Designing an antibody Fv against a DUF424 protein

The target is a DUF424 domain-containing protein from unclassified Candidatus Micrarchaeota. Its site spans several strands and the neighboring helices and loops, mixing hydrophobic side chains with charged ones and accessible backbone.

Target sequence: MRLPCFKYPLFLLLVVFAKVHERPRPDGSVARVVAICDAGLLGRVLREGDVVVDLSAYRSFYEGERVTAAEVKALLDEESNVNAVGEKAVAALGKFADASCVRRVQGVPMVQVYRV

The binder is a 238-residue antibody Fv, which starts as: VH: QVQLVQSGAEVKKPGASVKVSCKASGYTFTNFGISWVRQAPGQGIEWMGWIDTDSGKTNYAQKVQGRVTMTTDRSTSTAYMDLRSLRSDDTAVYYCARDPGLFFYISNPGPGMDVWGQGTTVTVSS VL: DVVMTQSPLSLPVTLGQPASISCRSSQSLLFADIFNNLNWFQQRPGQSPRRLIYKASNRSSGVPDRFSGSGSGTDFTLKISRVEAEDVGFYYCMQDDFRPLTFGGGTKVEIK

A model of the two together, with the target as the first chain:
């Protein structure tokens, strides 16, 4: 039986941010983009060669609800576009993120899946 | 430093094919996609398509769908655009441009065609 | 397709004076309240296009600070604070938010 006063809350160990963005397409349909980022990465600027990823300037793109990996998977369907940054964020995608879609900048994995 | 160098001018007859090359240097080829555009004499700029240089996935404009094939060779850092069944209204200068598809919302360089090739004139005449 | 409309089509300017070019999109280019996916290109006579501005207001590397971009949603402006002789040529806006990618019709800048 757990004693609640001595345990770290489980949800603090699985923290990613997820934010759903919607936009109309020219044909009247709605595109959905799910932005996901490890909580510890917000505010960082990642640099490698000719690529700069600015998670400070673009914090508001990712900083939505704190969610678990299961909640991330519940947000995703076959029509979802995904922009994910960080080990936890990418891992939460499961089969949605094919290994061939993963890129690394300064050792940080990231995935962009945009359905045509 | 970052540079895209295209193959030379081509003169073709209607019904032929043309393959334009675009050799990249000064950056990691697979980190950035390549867009192809064209500009007919005295006209504006028309987008033809885009290729993900890492996966090889393509996205073509409807106007050229079925006549165009875009490919890459990672070992030579070269993109190719093959346009078949040429018509006189395909006469144009063809450009390749680096297009940072994978990071275009949150990265620098930002989205859009930041570096362009010098252009390849394709003339289609009978 | 997203239609990009530029104004004016021809812009005769006096050296040293400001110039302004308008671009309007048929669809809002504002995404996630922070991205305006609108680019400006310069094409000097006989040359390939050169990107001046990305994300509506960010100057590309090596572009002089006399060029600035502004606007949001559907209405965008390119400004040249003091026109120089080397600024002659065509200017194009382009949206890269929707496929197909689409360009404005162009604005010819020339010294009068």
């Amino acid at each position: 039986m757990r004693l609640p006063c001595f345990k770290y809350p489980l949800f603090l160990l699985l923290v990613v941010f997820a934010k759903v963005h919607e936009r109309p397409r020219p044909d009247g349909s709605v595109a959905r983009v799910v932005a996901i980022c490890d909580a510890g990465l917000l505010g960082r600027v990642l640099r490698e060669g000719d690529v700069v990823v600015d998670l400070s300037a673009y914090r508001s793109f990712y900083e939505g609800e704190r969610v678990t990996a299961a909640e991330v998977k519940a947000l995703l369907d076959e029509e979802s576009n995904v922009n994910a940054v960080g080990e936890k964020a990418v891992a939460a995608l499961g089969k949605f993120a094919d290994a061939s879609c993963v890129r690394r900048v300064q050792g940080v994995p990231m995935v962009q899946v945009y359905r045509v | 430093q970052v540079q895209l160098v295209q193959s030379g001018a081509e003169v073709k007859k209607p019904g032929a094919s043309v393959k334009v090359s675009c050799k990249a240097s000064g950056y990691t080829f697979t980190n950035f996609g390549i867009s192809w555009v064209r500009q007919a004499p005295g006209q504006g700029i028309e987008w033809m398509g885009w290729i993900d240089t890492d996966s090889g996935k393509t996205n073509y404009a409807q106007k050229v769908q079925g006549r165009v094939t875009m490919t890459t060779d990672r070992s030579t850092s070269t993109a190719y655009m093959d346009l078949r069944s040429l018509r006189s209204d395909d006469t144009a200068v063809y450009y390749c441009a680096r297009d940072p598809g994978l990071f275009f919302y949150i990265s620098n360089p930002g989205p859009g065609m930041d570096v362009w090739g010098q252009g390849t004139t394709v003339t289609v005449s009978s | 397709d997203v239609v990009m409309t530029q104004s004016p089509l021809s812009l005769p300017v006096t050296l040293g004076q400001p110039a302004s070019i308008s671009c309007r999109s048929s669809q809002s280019l504002l995404f996630a309240d922070i991205f305006n996916n609108l680019n400006w290109f310069q094409q000097r006579p006989g040359q390939s296009p050169r990107r001046l501005i990305y994300k509506a207001s960010n100057r590309s590397s090596g572009v002089p600070d006399r060029f600035s971009g502004s606007g949001s949603g559907t209405d965008f402006t390119l400004k040249i604070s003091r026109v120089e002789a080397e600024d002659v040529g065509f200017y194009y806006c382009m949206q890269d938010d929707f496929r197909p990618l689409t360009f404005g019709g162009g604005t010819k800048v020339e010294i009068k």

All structures and binding effects here are computed predictions, and none has been measured. Numbering runs sequentially along each chain, without an antibody scheme. Binder residues are marked heavy-chain or light-chain, and unmarked residues belong to the target.

At the start, the heavy-chain loops cover Val51, Val53, Tyr58, Tyr62 and Met110 and form salt bridges with Asp50 and Arg103. The light-chain loops gather around Arg23, Tyr58 and Phe61. Each mutant is built from, and compared with, the best design so far: the incumbent.

1. Heavy-chain Ile106→Trp is predicted to leave the binder about as sticky toward the target as before. In CDR-H3, isoleucine rests against Val53, Tyr58 and Tyr62 and shares a backbone hydrogen bond with target Asp54. Tryptophan keeps Val53 but exchanges the rest for Val51, Arg103, Val105 and Met110, apparently an even trade. The starting design remains the incumbent.

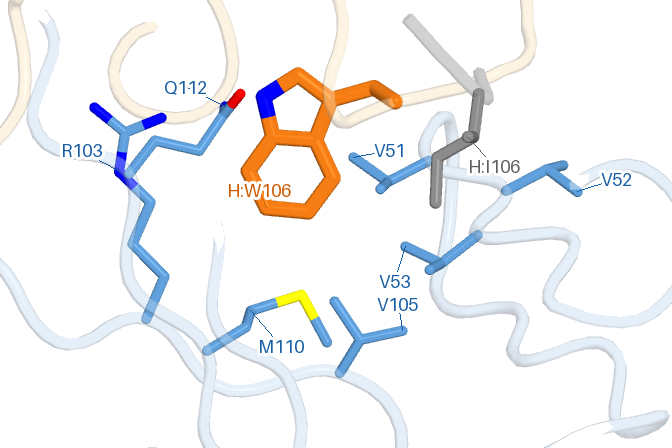
Heavy-chain Ile106→Trp, with the old binder laid onto the new pose, shows the old side chain in gray, the new in orange, and target residues including Val51, Arg103 and Met110 in blue. Only one of the repeated predictions is pictured each time, with dashes for its possible hydrogen bonds; the description keeps to bonds found in a majority of the models.

2. The short version for heavy-chain Asp54→Asn: better predicted binding. The CDR-H2 aspartate lies against Arg103 without forming a salt bridge, whereas asparagine hydrogen-bonds to the backbone of Ser100. An amide can donate a hydrogen bond where a carboxylate cannot, which may explain the gain. This mutant becomes the incumbent.

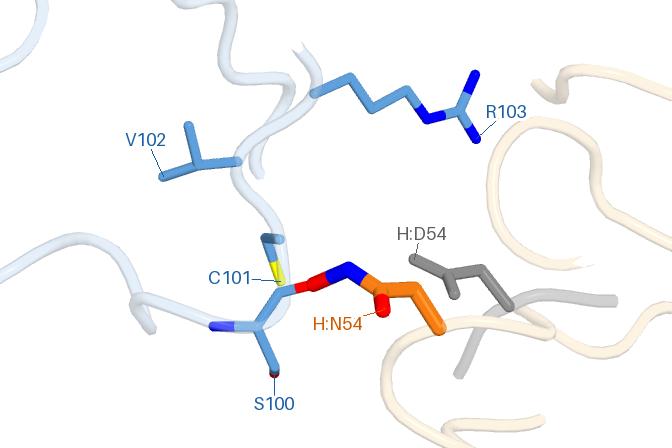
Heavy-chain Asp54→Asn beside target Ser100, Cys101, Val102 and Arg103.

3. Under heavy-chain Tyr105→Phe, the interface is expected to become stronger. The CDR-H3 tyrosine only grazes Arg23 and Tyr58, while phenylalanine settles against Tyr58 and Phe61. Shedding the hydroxyl plausibly suits this aromatic patch. Nearby, heavy-chain Ser107 gains hydrogen bonds to the Val52 backbone, although heavy-chain Ile106 loses its hold on Val53, Asp54 and Tyr58. The replacement is kept.

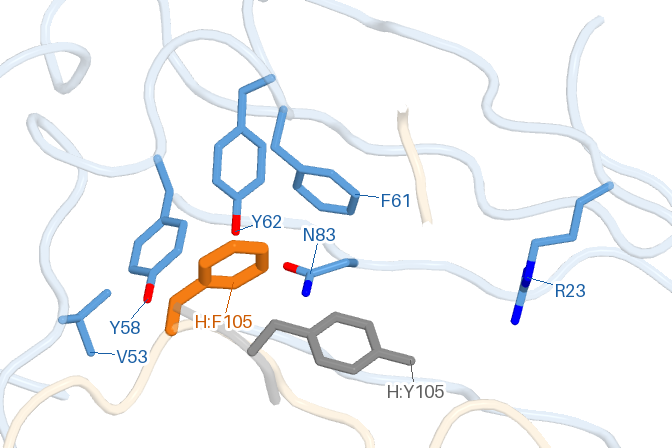
Heavy-chain Tyr105→Phe with target Arg23, Tyr58, Phe61 and Tyr62.

4. The thing to know about heavy-chain Thr28→Ala + Phe32→Tyr + Ser55→Asp + Ser107→Asp is that it weakens the predicted interaction. The two CDR-H1 positions give up contacts with Asp50 and Val51, and the new CDR-H2 aspartate leaves Ser100 and Cys101. The CDR-H3 aspartate gains a hydrogen bond to Tyr58, but the salt bridge from heavy-chain Asp52 to Arg103 disappears. No single replacement can be blamed, and all are dropped.

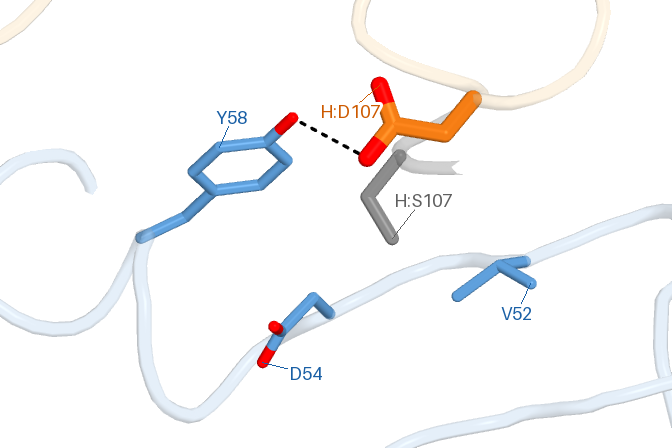
Heavy-chain Ser107→Asp near target Val52, Asp54 and Tyr58.

5. In the model, heavy-chain Asn59→Ile renders the binder less sticky toward the target. This CDR-H2 position is peripheral, brushing Val116 before and Tyr114 after. Heavy-chain Ser107 loses a hydrogen bond to the Val52 backbone, but the local contacts offer no clear explanation. The incumbent stays.

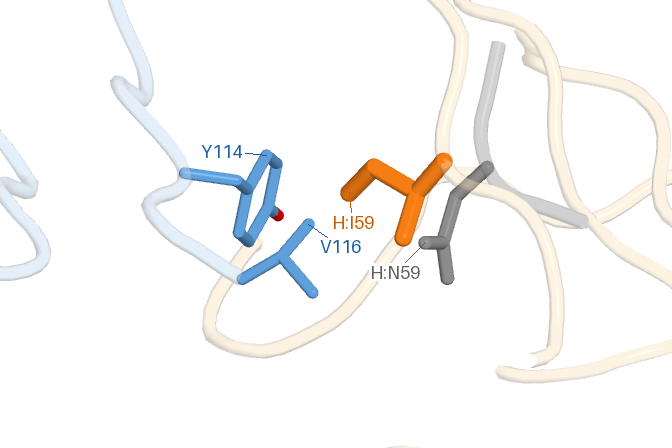
Heavy-chain Asn59→Ile with target Tyr114 and Val116.

6. For heavy-chain Ile106→Trp on the current incumbent, the short version is little change in predicted binding. Isoleucine now only skims Val51 and Val52, and tryptophan makes fuller contact with Val51 and Arg103. Losses elsewhere may offset that, including the salt bridge from heavy-chain Arg98 to Asp50 and CDR-H2 contacts with Cys101 and Val102. Isoleucine is retained.

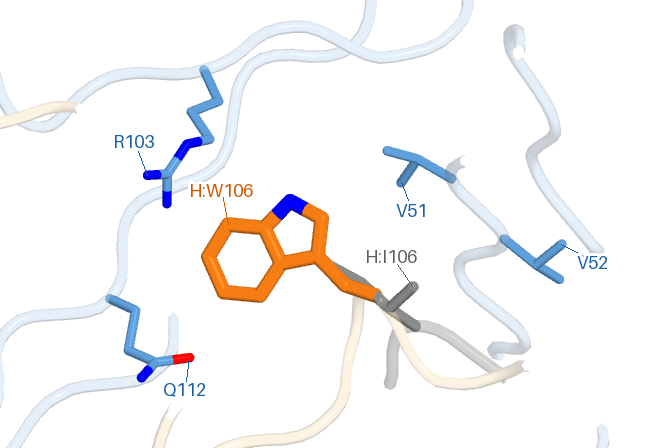
Heavy-chain Ile106→Trp among target Val51, Val52, Arg103 and Gln112.

7. With heavy-chain Tyr27→Val, the modelled interface becomes weaker. The tyrosine has only a glancing contact with Asp50, and valine has no lasting contact at all. Heavy-chain Phe32 also comes away from Val51, suggesting that the tyrosine ring helps hold CDR-H1 in shape. The mutant is set aside.

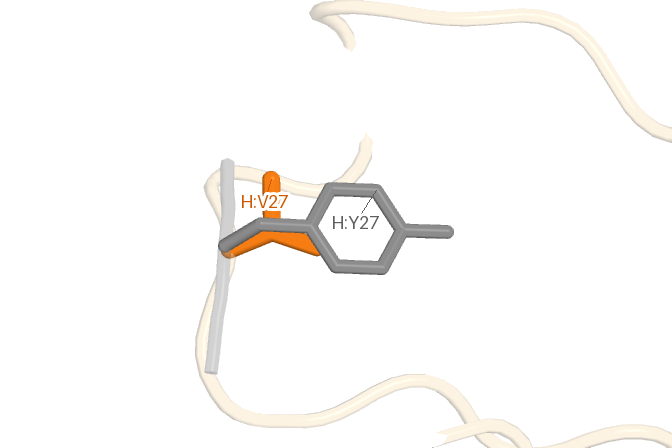
Heavy-chain Tyr27→Val, with the old binder laid onto the new pose and no target residue close enough to draw.

8. Heavy-chain Asn54→Ser + Leu102→Phe weakens the computed interaction. In the incumbent, asparagine hydrogen-bonds to the backbone of Ser100 and Val102, and the shorter serine makes neither bond. In CDR-H3, phenylalanine still leans on Tyr114 but lacks the hydrogen bond that the leucine backbone makes to it. The salt bridge to Arg103 goes too. Either replacement could be responsible, and neither is kept.

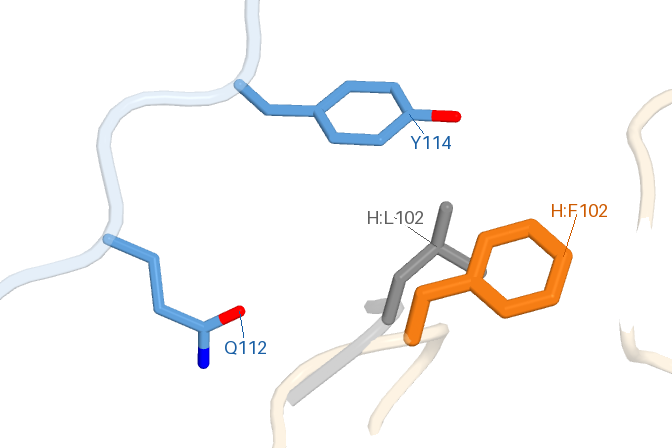
Heavy-chain Leu102→Phe beside target Gln112 and Tyr114.

9. Heavy-chain Phe105→Leu + light-chain Gln27→Trp + light-chain Ile34→Thr + light-chain Asp97→Trp is predicted to make the binder less sticky. Leucine trades Phe61 for Tyr62, and threonine largely withdraws from Ser60 and Phe61. The CDR-L1 tryptophan spreads over Pro24, Arg25 and Pro26, while the CDR-L3 tryptophan meets Arg23 without the aspartate's salt bridge. The added surface apparently cannot cover the losses, and the incumbent holds.

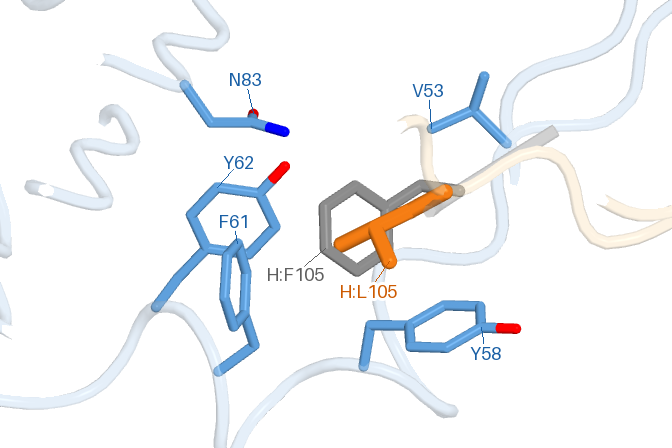
Heavy-chain Phe105→Leu with target Tyr58, Phe61 and Tyr62.

10. The short version for light-chain Asp97→Leu: worse predicted binding. The CDR-L3 aspartate holds Arg23 through a salt bridge and a backbone hydrogen bond, whereas leucine finds no stable partner. Light-chain Ile34 also loses Ser60 and Phe61. Since this replacement comes alone, it is better evidence than the previous mutant that a negative charge suits the position. Aspartate stays.

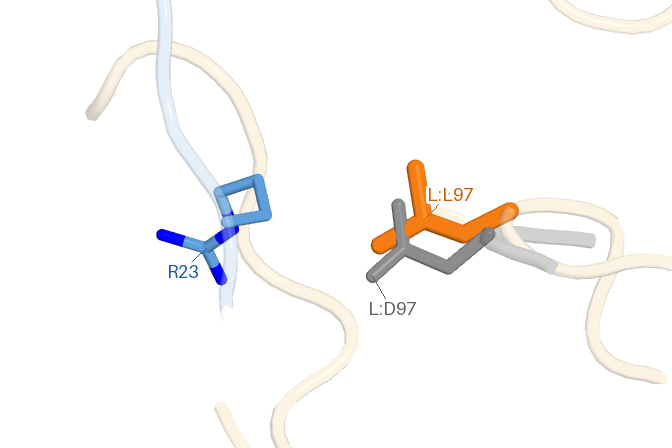
Light-chain Asp97→Leu next to target Arg23.

11. Under heavy-chain Gly33→Ser, the interface is expected to become much weaker. The CDR-H1 glycine hardly reaches Arg103 and serine makes no persistent contact, so direct interactions do not explain the drop. Elsewhere, CDR-H2 loses contacts with Cys101 and Val102, and heavy-chain Phe105 leaves Tyr58. Glycine may permit a tight fit or backbone shape that the neighboring loops need, and it is retained.

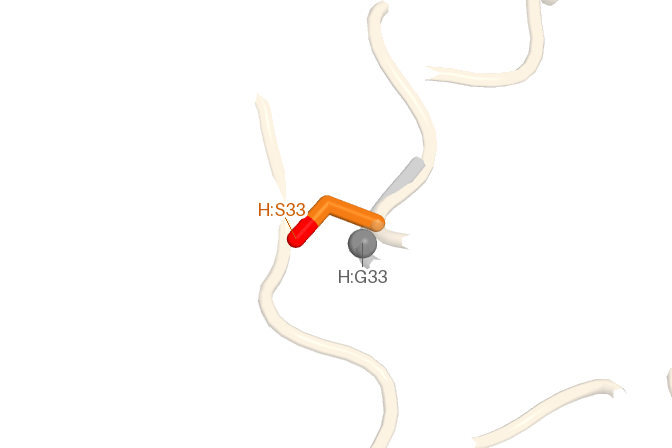
Heavy-chain Gly33→Ser, with no target residue near enough to draw.

12. The thing to know about heavy-chain Phe32→Ser is that it weakens the modelled interaction. The CDR-H1 ring covers Asp50 and Val51, while serine merely brushes Arg103, and CDR-H2 contacts with Cys101 and Val102 fall away. A small polar side chain probably cannot stand in for that broad nonpolar surface. The incumbent is unchanged.

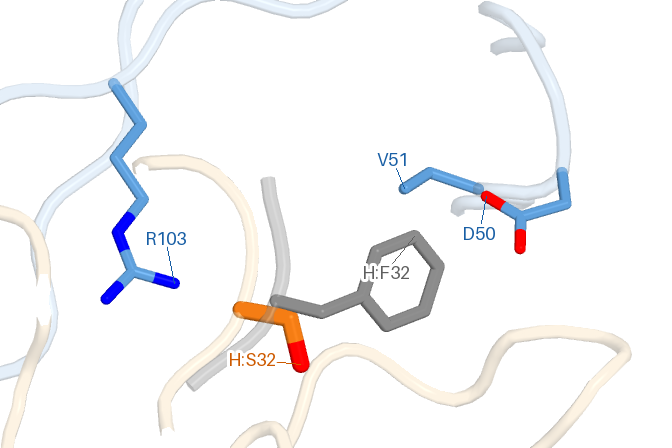
Heavy-chain Phe32→Ser with target Asp50, Val51 and Arg103.

13. In the prediction, heavy-chain Asn31→Trp + Asn54→Tyr + Pro100→Ile + Ile106→Trp renders the binder stickier toward the target. The CDR-H1 tryptophan extends its predecessor's packing from Val51 to Arg103 and Val105. Tyrosine keeps the hydrogen bond to the Val102 backbone and lies along Cys101 to Arg103, while the new isoleucine, replacing a proline that grazes Gln112, has no regular partner. The CDR-H3 tryptophan turns a marginal contact into packing against Val53, Tyr58, Tyr62 and Met110, with hydrogen bonds to Tyr62 and the target's Asp54 backbone. On its own it sits differently and brings no gain, so this fit may depend on its companions. The salt bridge to Asp50 is lost, but all four replacements enter the incumbent and share the credit.

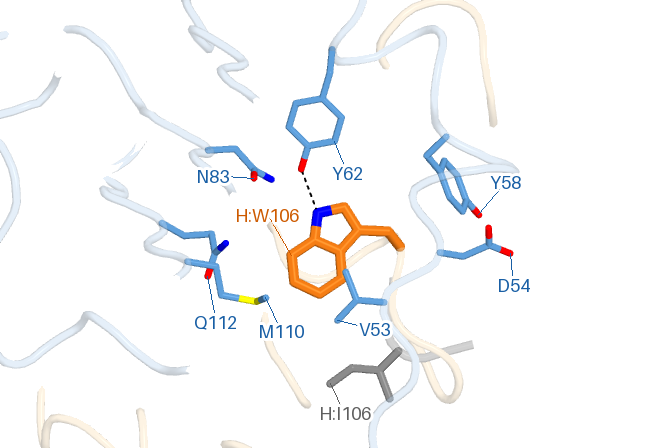
Heavy-chain Ile106→Trp among target Val53, Asp54, Tyr58, Tyr62 and Met110, with the old binder laid onto the new pose.

14. The short version for light-chain Ala32→Pro + Phe35→Trp: far worse predicted binding. Locally little seems amiss, since proline keeps alanine's contacts with His21 and Phe61, and tryptophan adds Phe61 to Tyr58. However, heavy-chain Trp106 loses Tyr58 and heavy-chain Phe104 loses Arg103. A stiffer or bulkier CDR-L1 may disturb CDR-H3, though the two effects cannot be separated. Both replacements are discarded.

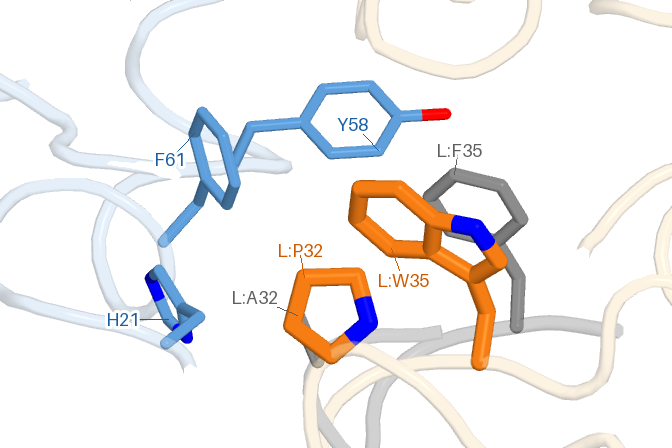
Light-chain Ala32→Pro + Phe35→Trp against target His21, Tyr58 and Phe61.

15. Under heavy-chain Ser55→Ala, the computed interface becomes neither clearly stronger nor weaker. Both side chains sit in CDR-H2 at the very edge of contact with Cys101, so the hydroxyl seems to contribute little in this design. The incumbent keeps its serine.

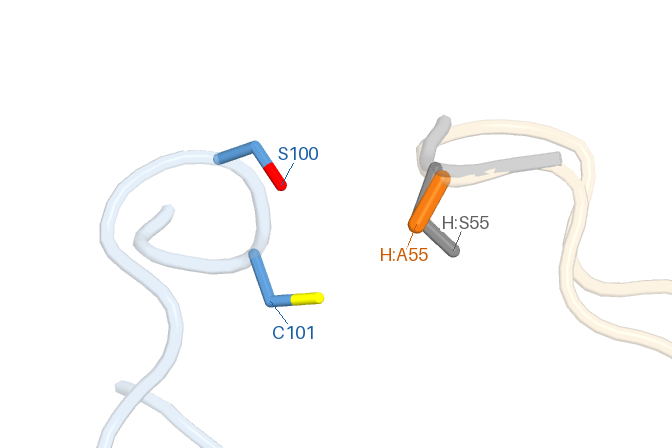
Heavy-chain Ser55→Ala near target Ser100 and Cys101.

16. The point about heavy-chain Phe105→Tyr is that it weakens the predicted interaction. With the hydroxyl restored, the ring keeps Phe61 but loses Tyr58, and regaining the salt bridge to Asp50 elsewhere does not compensate. This mirrors the third mutant and supports a preference for a nonpolar ring here. Phenylalanine stays.

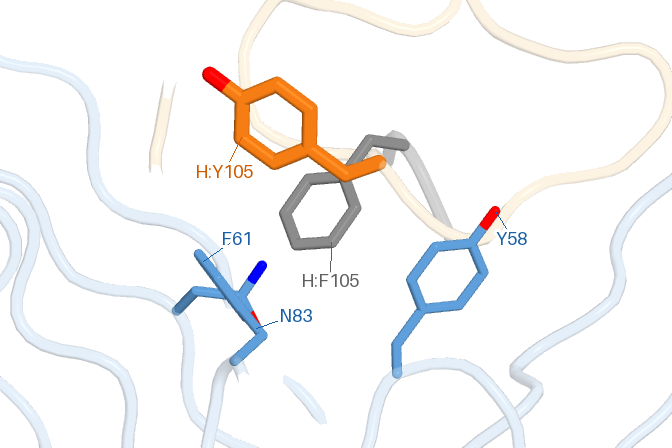
Heavy-chain Phe105→Tyr with target Tyr58, Phe61 and Asn83.

17. Heavy-chain Thr30→Lys + Thr53→Pro is expected to render the binder stickier toward the target. In CDR-H1, lysine only skirts Arg103, and the backbone hydrogen bond to that residue passes from the threonine to heavy-chain Trp31. The CDR-H2 position stays off the target before and after. Proline might steady its loop, but the contacts do not account for the gain. Both replacements are carried forward.

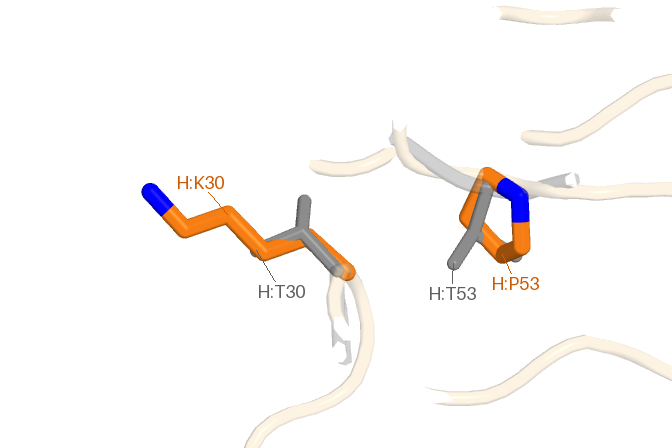
Heavy-chain Thr30→Lys + Thr53→Pro, with no target residue close enough to draw.

That mutant is the best design overall, with far better predicted binding than the start. It carries heavy-chain Thr30→Lys + Asn31→Trp + Thr53→Pro + Asp54→Tyr + Pro100→Ile + Tyr105→Phe + Ile106→Trp, and its light chain is unchanged.

Final sequence: VH: QVQLVQSGAEVKKPGASVKVSCKASGYTFKWFGISWVRQAPGQGIEWMGWIDPYSGKTNYAQKVQGRVTMTTDRSTSTAYMDLRSLRSDDTAVYYCARDIGLFFFWSNPGPGMDVWGQGTTVTVSS VL: DVVMTQSPLSLPVTLGQPASISCRSSQSLLFADIFNNLNWFQQRPGQSPRRLIYKASNRSSGVPDRFSGSGSGTDFTLKISRVEAEDVGFYYCMQDDFRPLTFGGGTKVEIK

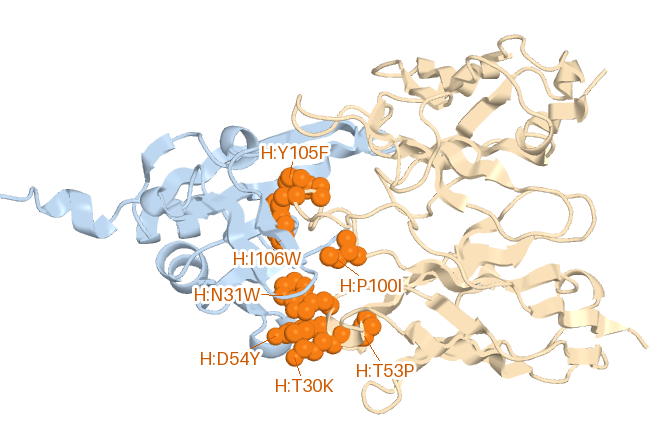
The whole final complex, with the target in pale blue, the binder in pale orange and side chains that differ from the start as orange spheres.

So what does this target want? The predictions favor aromatic CDR-H3 side chains against the patch formed by Tyr58, Phe61 and Tyr62. The clearest case is heavy-chain Phe105, which beats tyrosine in both directions. Heavy-chain Trp106 fits beside it, though it is part of a gain only in company, and heavy-chain Phe103 covers Val33, Asn81, Gln112 and Tyr114.

Along Ser100 to Arg103, the predictions favor a neutral residue at heavy-chain position 54 that hydrogen-bonds to the target's backbone: asparagine, or tyrosine as part of a group. Val51 is covered by the large rings of heavy-chain Trp31 and Phe32. Acidic side chains meet the target's arginines, with light-chain Asp97 at Arg23 and heavy-chain Asp52 at Arg103.

The predictions disfavor removing the charge of light-chain Asp97, shrinking heavy-chain Phe32 to serine, and pairing proline with tryptophan at light-chain positions 32 and 35. They also favor keeping heavy-chain Tyr27, heavy-chain Asn59 and above all heavy-chain Gly33, each of which scarcely meets the target yet costs predicted binding with the replacement tried.